# Swapping side chains on an antibody against a coiled-coil protein

The target is a coiled coil domain-containing protein from Prosthecochloris.

Target sequence: MSDKQDFRDRISNQLNVWEAQIDKLKAQIDEASADMKAEYYKKLDELKERREEVKKQFEEVRHSGESSWENLKNKVEKNTDDLKESFDSFINRLKQ

Starting antibody Fv, numbered sequentially along each chain: VH: EVQLVESGGGLVQPGGSLRLSCAASEFTFSSYDMSWVRQAPGKGLEWVSVITTSGYIDYADSVKGRFTISRDSSKNTLYLQMNSLRAEDTAVYYCARDEDYDGLQYWGQGTLVTVSS VL: DIQMTQPPSPLFASVGDRVTITCRASQSIGNYLAWYQQKPGKAPKLLIYKASTLQSGVPSRFSGSGSETEFTLTISSLQPDDFATYYCQQDDLYPLTFGQGTKVEIK

Modelled complex:
């Protein structure tokens, strides 16, 4: 199993997890109090936009030459980890 | 079931333009990566273009600068604008749902473009 | 661009034969290889992705193997429905590229 394949599987799986979480979070926000709904939808939209940026960077790895691949891989991994923390923080906040 | 239906093919003179459409059913196409693939009569398959959910777009070198992929989410439709057509662009054009590293899973039945004087 | 090479067509075979079709990539593509079946006048049909994963609804007589640069599609016992053209496709880097196809014809 190549390092490239492992990276691609990890990022692809994480993007799919977030897609499912976005749908679940929409349902949870719809049940929230009216005074908090607007703020929660704004945050969800920010997470959605960041997920799309990670996906775009991930797609660019398919176009990169071998000399730039390592830099793009590291950037995608870092941004994925940062976004995962943001998703987890938002999910915990909704449970309060 | 997922269905893709291409349209807009026909006979056109060299240097002309044509716009292909691909209508999707049973899924929101903007939630998936989409590709165009063509096949010249009696020849093999050639990937033409992709548009991804994040808006990344790429083309085969043979069509770059002449073809433009786009989508209209309100109509659930993918487009391929073909300009400056050449005889070698003669082919059946397929749209396909691109499952990233899981292959091109769903294909339409194709629309024929013939470039001839 | 990654070039995909398949053996010359046609490949002649009889019903019941074990058929192997090879595909070679010009550089390593990991396991990012797909196989398609195409019959005249029809769109291609995905058989196998990621070199060895059988697509849902595809008969179990189809299998794929290989990695990096050399790949094989195997039909364990050829059926009448299997006379068709088979394409490999690398799914690693854009532009996506196909082999030229291998036509399986009746012997």
């Amino acid at each position: 199993m190549s390092d490239k394949q492992d990276f691609r599987d990890r990022i692809s799986n994480q993007l799919n997890v977030w897609e499912a979480q976005i749908d679940k979070l929409k349902a949870q926000i719809d049940e929230a109090s009216a005074d908090m709904k607007a703020e929660y939808y704004k945050k969800l939209d920010e997470l959605k936009e960041r997920r799309e940026e990670v996906k775009k960077q991930f797609e660019e790895v398919r176009h990169s030459g071998e000399s730039s691949w390592e830099n793009l891989k590291n950037k995608v991994e870092k941004n994925t980890d940062d976004l995962k923390e943001s998703f987890d923080s938002f999910i915990n906040r909704l449970k309060q | 079931e997922v269905q893709l239906v291409e349209s807009g093919g026909g006979l056109v003179q060299p240097g002309g333009s044509l716009r292909l459409s691909c209508a999707a059913s049973e899924f929101t196409f903007s939630s998936y990566d989409m590709s165009w693939v063509r096949q010249a009569p009696g020849k093999g398959l050639e990937w033409v273009s992709v548009i991804t959910t994040s808006g990344y777009i790429d083309y085969a070198d043979s069509v770059k600068g002449r073809f433009t992929i786009s989508r209209d989410s309100s109509k659930n439709t993918l487009y391929l604008q073909m300009n400056s057509l050449r005889a070698e662009d003669t082919a059946v054009y397929y749209c396909a749902r691109d499952e990233d590293y899981d292959g091109l899973q769903y294909w339409g039945q194709g629309t024929l473009v013939t470039v001839s004087s | 661009d990654i070039q995909m090479t398949q053996p010359p067509s046609p490949l002649f075979a009889s019903v019941g034969d074990r058929v192997t079709i090879t595909c070679r990539a010009s550089q390593s593509i990991g396991n990012y290889l797909a196989w398609y079946q195409q019959k005249p006048g029809k769109a291609p049909k995905l058989l196998i992705y990621k070199a060895s994963t059988l697509q849902s609804g595809v008969p179990s007589r189809f299998s794929g193997s290989g990695s990096e640069t050399e790949f094989t599609l195997t039909i364990s016992s050829l059926q009448p429905d299997d006379f068709a053209t088979y394409y490999c496709q690398q799914d690693d880097l854009y532009p996506l590229t196909f082999g030229q196809g291998t036509k399986v014809e009746i012997k």

All structures and binding changes here are computational predictions, not measurements.

## Candidate 1

Q: Does swapping heavy-chain T to S at position 53 and light-chain N to T at position 31 improve binding, or is it a liability?

A: It improves predicted binding, and this candidate becomes the template. The starting antibody has no reliably modelled pose. Now heavy-chain S53 in CDR-H2 rests against target K55, and light-chain T31 in CDR-L1 hydrogen-bonds to target Q5. Either swap could be responsible.

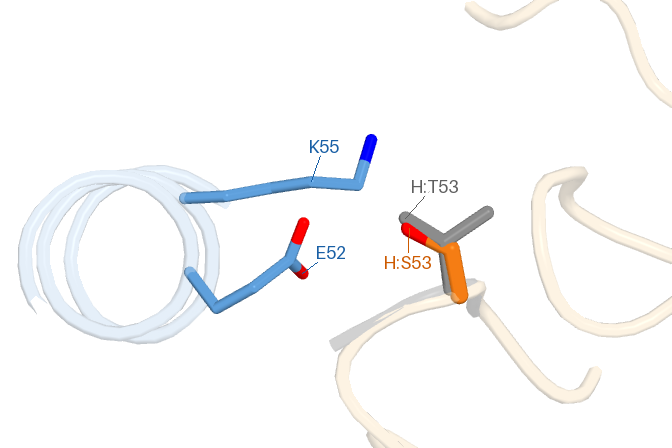
Heavy-chain T to S at position 53 near target E52 and K55, with the old side chain gray, the new one orange and target residues blue. Only one of the repeated predictions is pictured each time, with dashes for its possible hydrogen bonds; the description keeps to bonds found in a majority of the models.

## Candidate 2

Q: How would heavy-chain Y to I at position 56 and light-chain L to N at position 93 change engagement with the target?

A: They weaken modelled engagement, so the template stays. Heavy-chain Y56 packs against and hydrogen-bonds to target H63, while light-chain L93 lies against target R62 and S64. The variant cannot be placed confidently, perhaps because that packing suffers.

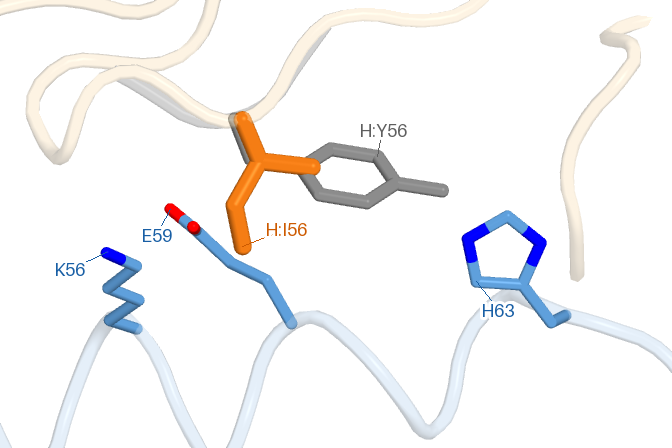
Heavy-chain Y to I at position 56, overlaid on the template's pose beside target K56, E59 and H63.

## Candidate 3

Q: Is a variant with heavy-chain S to W at position 54 and light-chain G to L at position 30 likely to gain or lose affinity?

A: Likely to lose a great deal. In the template, heavy-chain S54 touches target K56 and hydrogen-bonds to E59, and light-chain G30 grazes target Q5. No convincing pose survives, suggesting that added bulk fits poorly at one or both sites.

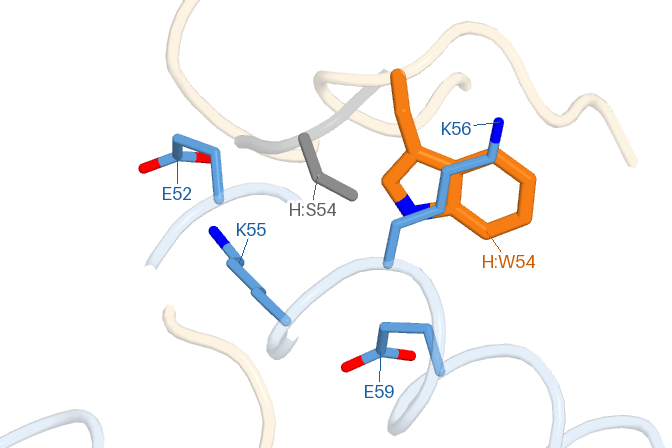
Heavy-chain S to W at position 54, with target E52, K55, K56 and E59.

## Candidate 4

Q: Do light-chain Y to R at position 32 and Y to D at position 94 help or hurt binding?

A: They are a large predicted liability. Light-chain Y32 covers target Q5 and R8 and hydrogen-bonds to the target's D9 and Q5 backbone. Light-chain Y94 lies against target R62. The pose becomes uncertain, plausibly because charged side chains cannot replace those flat rings.

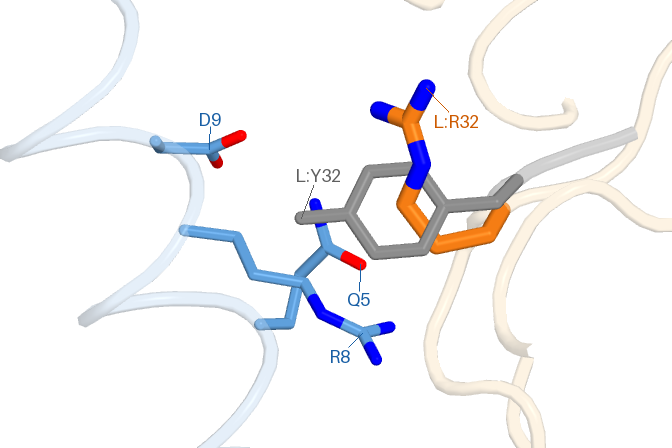
Light-chain Y to R at position 32, with target Q5, R8 and D9.

## Candidate 5

Q: What happens to engagement with light-chain K to Y at position 50 and D to N at position 91?

A: It is predicted to weaken. Light-chain K50 only brushes target D9, while light-chain D91 forms a salt bridge with target R62. Both charges disappear, but without a dependable pose the cause remains open.

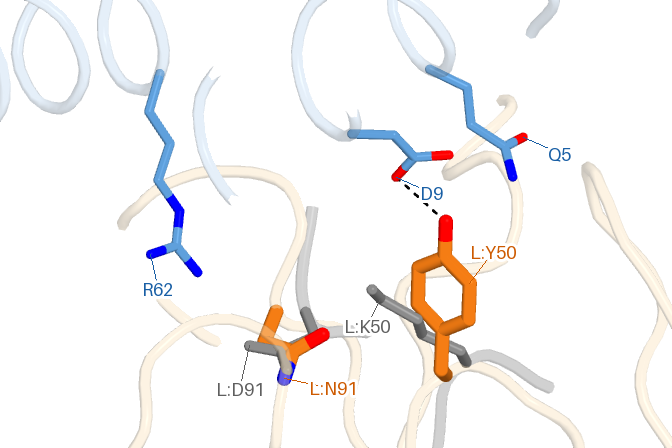
Light-chain K to Y at position 50 and D to N at position 91, with target Q5, D9 and R62.

## Candidate 6

Q: Should affinity rise or fall with heavy-chain S to R at position 54 and D to N at position 100?

A: It is expected to fall. Long arginine replaces the serine bonded to target E59. Heavy-chain D100, which hydrogen-bonds to target S12 and pairs with R62, loses its charge without gaining hydrophobic surface. Either could explain why no clear pose emerges.

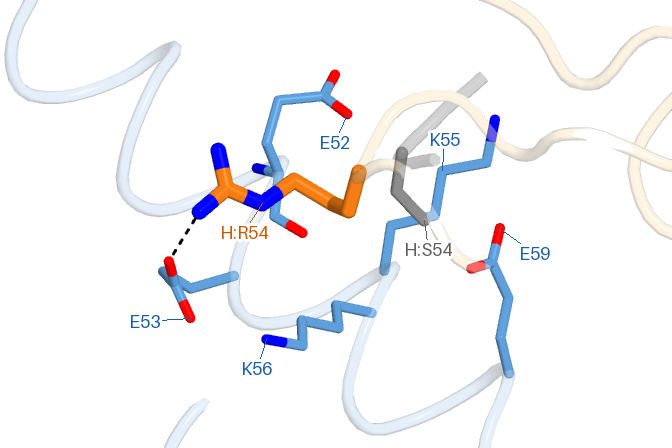
Heavy-chain S to R at position 54, with target E52, E53, K55, K56 and E59.

## Candidate 7

Q: Are heavy-chain E to Q at position 99 and D to N at position 102 an improvement or a liability?

A: They improve predicted binding, and both join the template. Neither CDR-H3 acid has a lasting target contact beforehand. Now heavy-chain Q99 packs against target N16 and hydrogen-bonds to E19, heavy-chain N102 skims target N16, and heavy-chain Y32 gains a hydrogen bond to target D23. Shedding negative charge probably eases the approach to this acidic stretch.

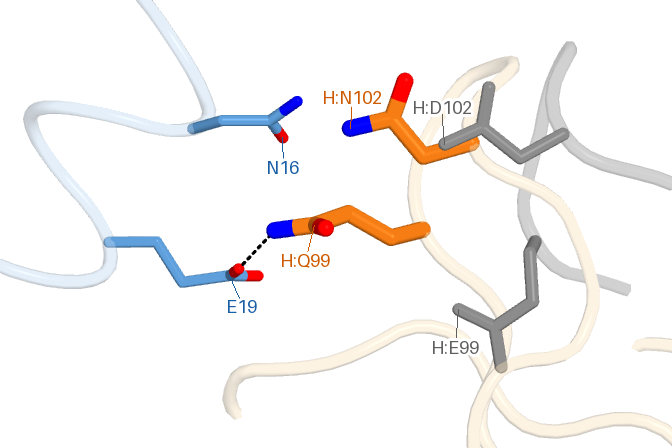
Heavy-chain E to Q at position 99 and D to N at position 102, with target N16 and E19.

## Candidate 8

Q: How would heavy-chain Y to S at position 56 and Y to F at position 101 affect engagement?

A: They sharply weaken modelled engagement. Serine loses the packing against target H63. Heavy-chain F101 keeps target F58 and R62 but lets go of R8 and S12, and light-chain K50 loses a salt bridge to target D9. Either tyrosine may matter for its reach.

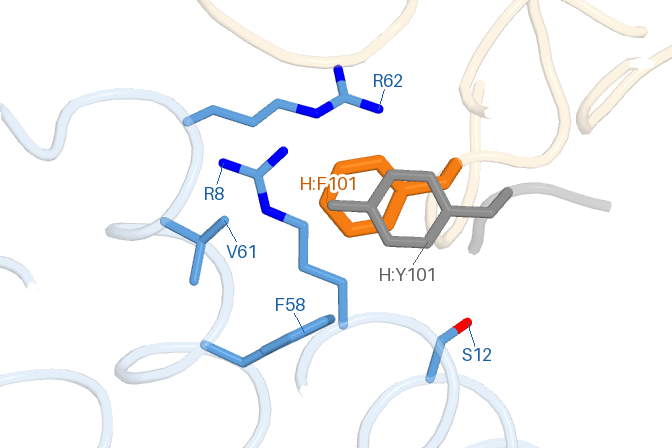
Heavy-chain Y to F at position 101, with target R8, S12, F58, V61 and R62.

## Candidate 9

Q: Would heavy-chain T to E at position 28 and light-chain L to W at position 96 raise or lower affinity?

A: A large loss is predicted. Heavy-chain position 28 gives up a faint contact with target K26, and light-chain W96 gains only a glancing one with target R62. Elsewhere, heavy-chain Y32 loses its bond to target D23. The damage looks indirect, perhaps from added charge or bulk shifting the loops.

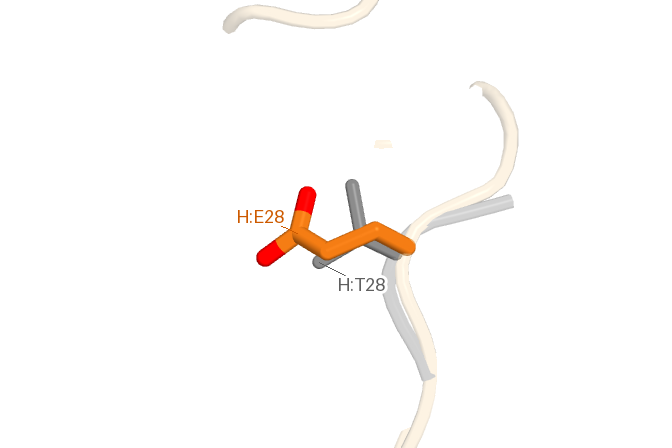
Heavy-chain T to E at position 28, with the old binder overlaid on the new pose and no target residue close enough to draw.

## Candidate 10

Q: Do heavy-chain D to E at position 33 and light-chain Y to H at position 32 improve or impair binding?

A: Neither; predicted binding is about level, and the template stays. Either acid pairs with target K55 while sitting near the like-charged E59. Histidine keeps the hydrogen bond to target D9 but drops Q5 and R8. The pose shifts, and a new salt bridge from heavy-chain D100 to target R51 may help offset the losses.

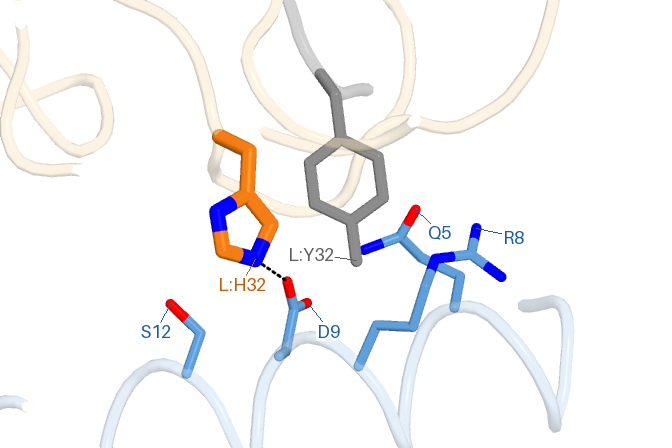
Light-chain Y to H at position 32, with target Q5, R8, D9 and S12.

## Candidate 11

Q: How does engagement respond to heavy-chain S to D at position 53 and light-chain D to L at position 91?

A: It weakens in the model. Heavy-chain D53 trades a hydrogen bond to target E52 for salt bridges with R51 and K55, but sits near target E19, another acid. Heavy-chain T52 and S54 lose their bonds to target E59. Light-chain L91 keeps the backbone bond to target R62 without the salt bridge. The new charge pairs apparently cannot repay the disruption.

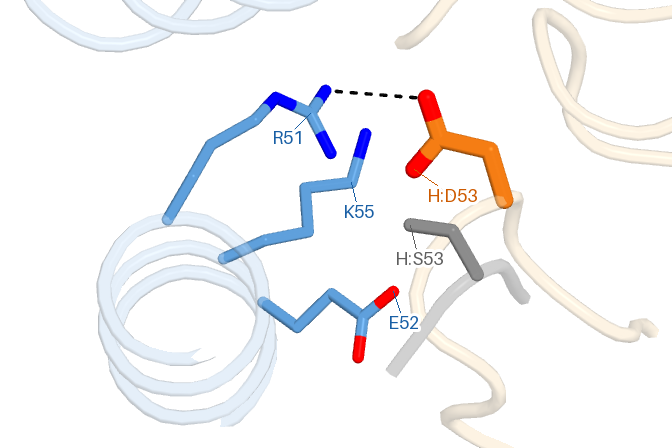
Heavy-chain S to D at position 53, with target R51, E52 and K55.

## Candidate 12

Q: Is affinity likely to rise or fall with heavy-chain D to I at position 100 and light-chain Y to F at position 94?

A: It is predicted to rise greatly, and both swaps enter the template. Heavy-chain D100 forms salt bridges with target K55 and R62. Isoleucine instead nestles among target S12, L15, K55, F58 and R62, its backbone hydrogen-bonding to N16. Leucine, phenylalanine and the long stems of lysine and arginine plausibly make this a hydrophobic site despite its charges.

Light-chain F94 still lies against target R62, bonding backbone to backbone, and heavy-chain T28 gains contacts with target I22 and D23. Neither swap is tested alone.

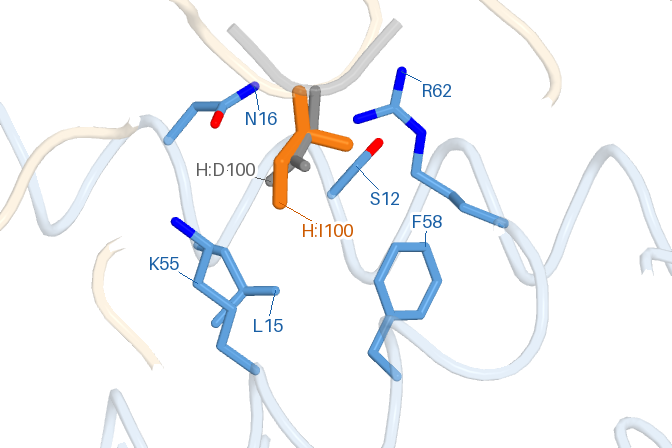
Heavy-chain D to I at position 100, with target S12, L15, N16, K55, F58 and R62.

## Candidate 13

Q: Would heavy-chain S to V at position 54 and light-chain D to N at position 91 be an asset or a liability?

A: A predicted liability. Valine touches target E52, K55 and K56 but has no hydroxyl to offer E59, and neighboring heavy-chain T52 and S53 lose hydrogen bonds too. Light-chain N91 scarcely reaches target R62. Extra packing seems a poor substitute for these polar contacts.

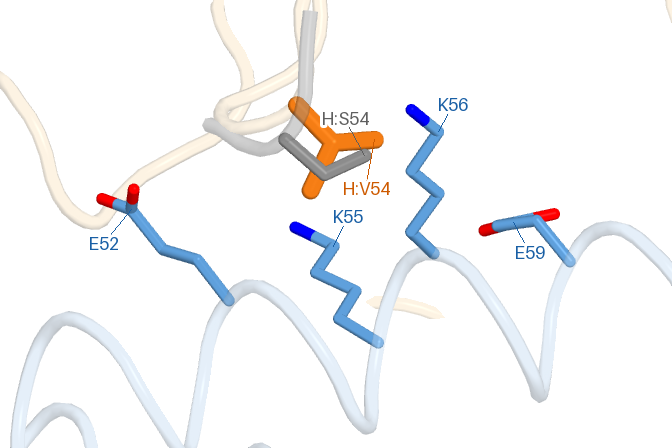
Heavy-chain S to V at position 54, with target E52, K55, K56 and E59.

## Candidate 14

Q: How would heavy-chain Y to H at position 32 and light-chain D to S at position 91 alter engagement?

A: Modelled engagement is essentially unchanged, so the template stands. Histidine preserves the packing against target E19 and the hydrogen bond to D23. Serine retains the backbone bond to target R62 without the salt bridge, suggesting that this charge pair is dispensable.

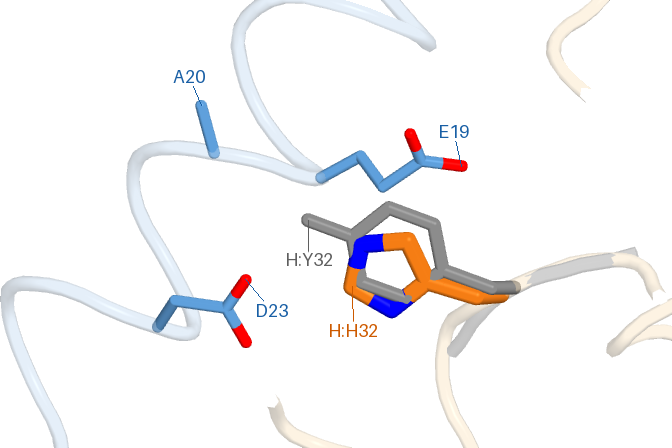
Heavy-chain Y to H at position 32, with target E19, A20 and D23.

## Candidate 15

Q: Does a variant with heavy-chain S to G at position 53 and I to W at position 100 stand to gain or lose affinity?

A: It is expected to lose heavily. Glycine forfeits hydrogen bonds to target E52 and K55. Tryptophan keeps target K55 and F58 but loses S12, L15, N16 and R62, perhaps because it is too large for the site. Heavy-chain T28 also releases target I22 and D23, and new salt bridges to target R62 do not compensate.

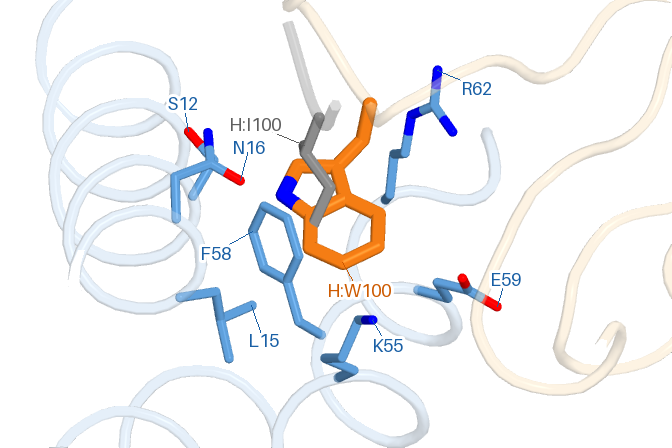
Heavy-chain I to W at position 100, with target S12, L15, N16, K55, F58, E59 and R62.

## Candidate 16

Q: Do heavy-chain Q to D at position 99 and light-chain D to Y at position 92 help binding or hinder it?

A: They are a major predicted liability. Heavy-chain D99 loses glutamine's contacts with target N16 and E19, consistent with repulsion between acids. Light-chain Y92 exchanges a salt bridge with target R8 for packing there and hydrogen bonds to target R8 and E66. Either swap may contribute.

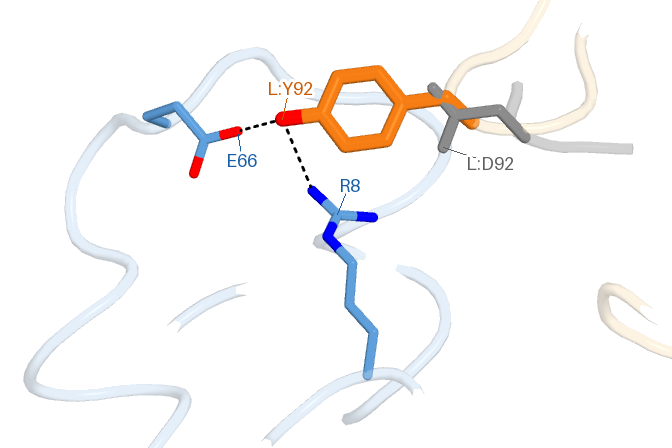
Light-chain D to Y at position 92, with target R8 and E66.

## What this target wants

Candidate 12 is the best design, with far better predicted binding than the start. It carries the new heavy-chain S53, Q99, I100 and N102, and light-chain T31 and F94.

Final sequence: VH: EVQLVESGGGLVQPGGSLRLSCAASEFTFSSYDMSWVRQAPGKGLEWVSVITSSGYIDYADSVKGRFTISRDSSKNTLYLQMNSLRAEDTAVYYCARDQIYNGLQYWGQGTLVTVSS VL: DIQMTQPPSPLFASVGDRVTITCRASQSIGTYLAWYQQKPGKAPKLLIYKASTLQSGVPSRFSGSGSETEFTLTISSLQPDDFATYYCQQDDLFPLTFGQGTKVEIK

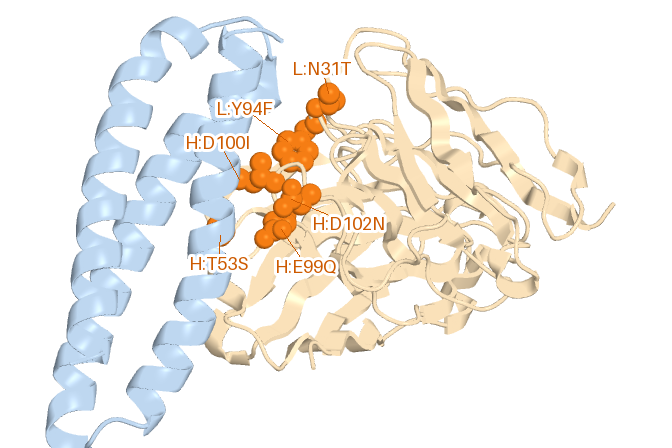
The final complex, with the target pale blue, the binder pale orange and side chains that differ from the start as orange spheres.

Because the swaps come in pairs, single-position preferences are inferences. In the heavy chain, the predictions favor a medium-sized hydrophobic residue at 100 against target L15 and F58, tyrosine at 101, and neutral amides at 99 and 102. They also favor serines at 53 and 54 for target E52, K55 and E59, tyrosine at 56 for target H63, and hydrogen bonding from 28 and 32 to target D23.

In the light chain, they favor threonine at 31 and a hydrogen-bonding ring at 32 for target Q5 and D9, aspartate at 92 for target R8, and a ring at 94 and a backbone bond from 91 for target R62.

The predictions argue against acids at heavy-chain 28, 53 and 99, larger side chains at heavy-chain 54, tryptophan at heavy-chain 100, and trading the light chain's contacting rings for charges.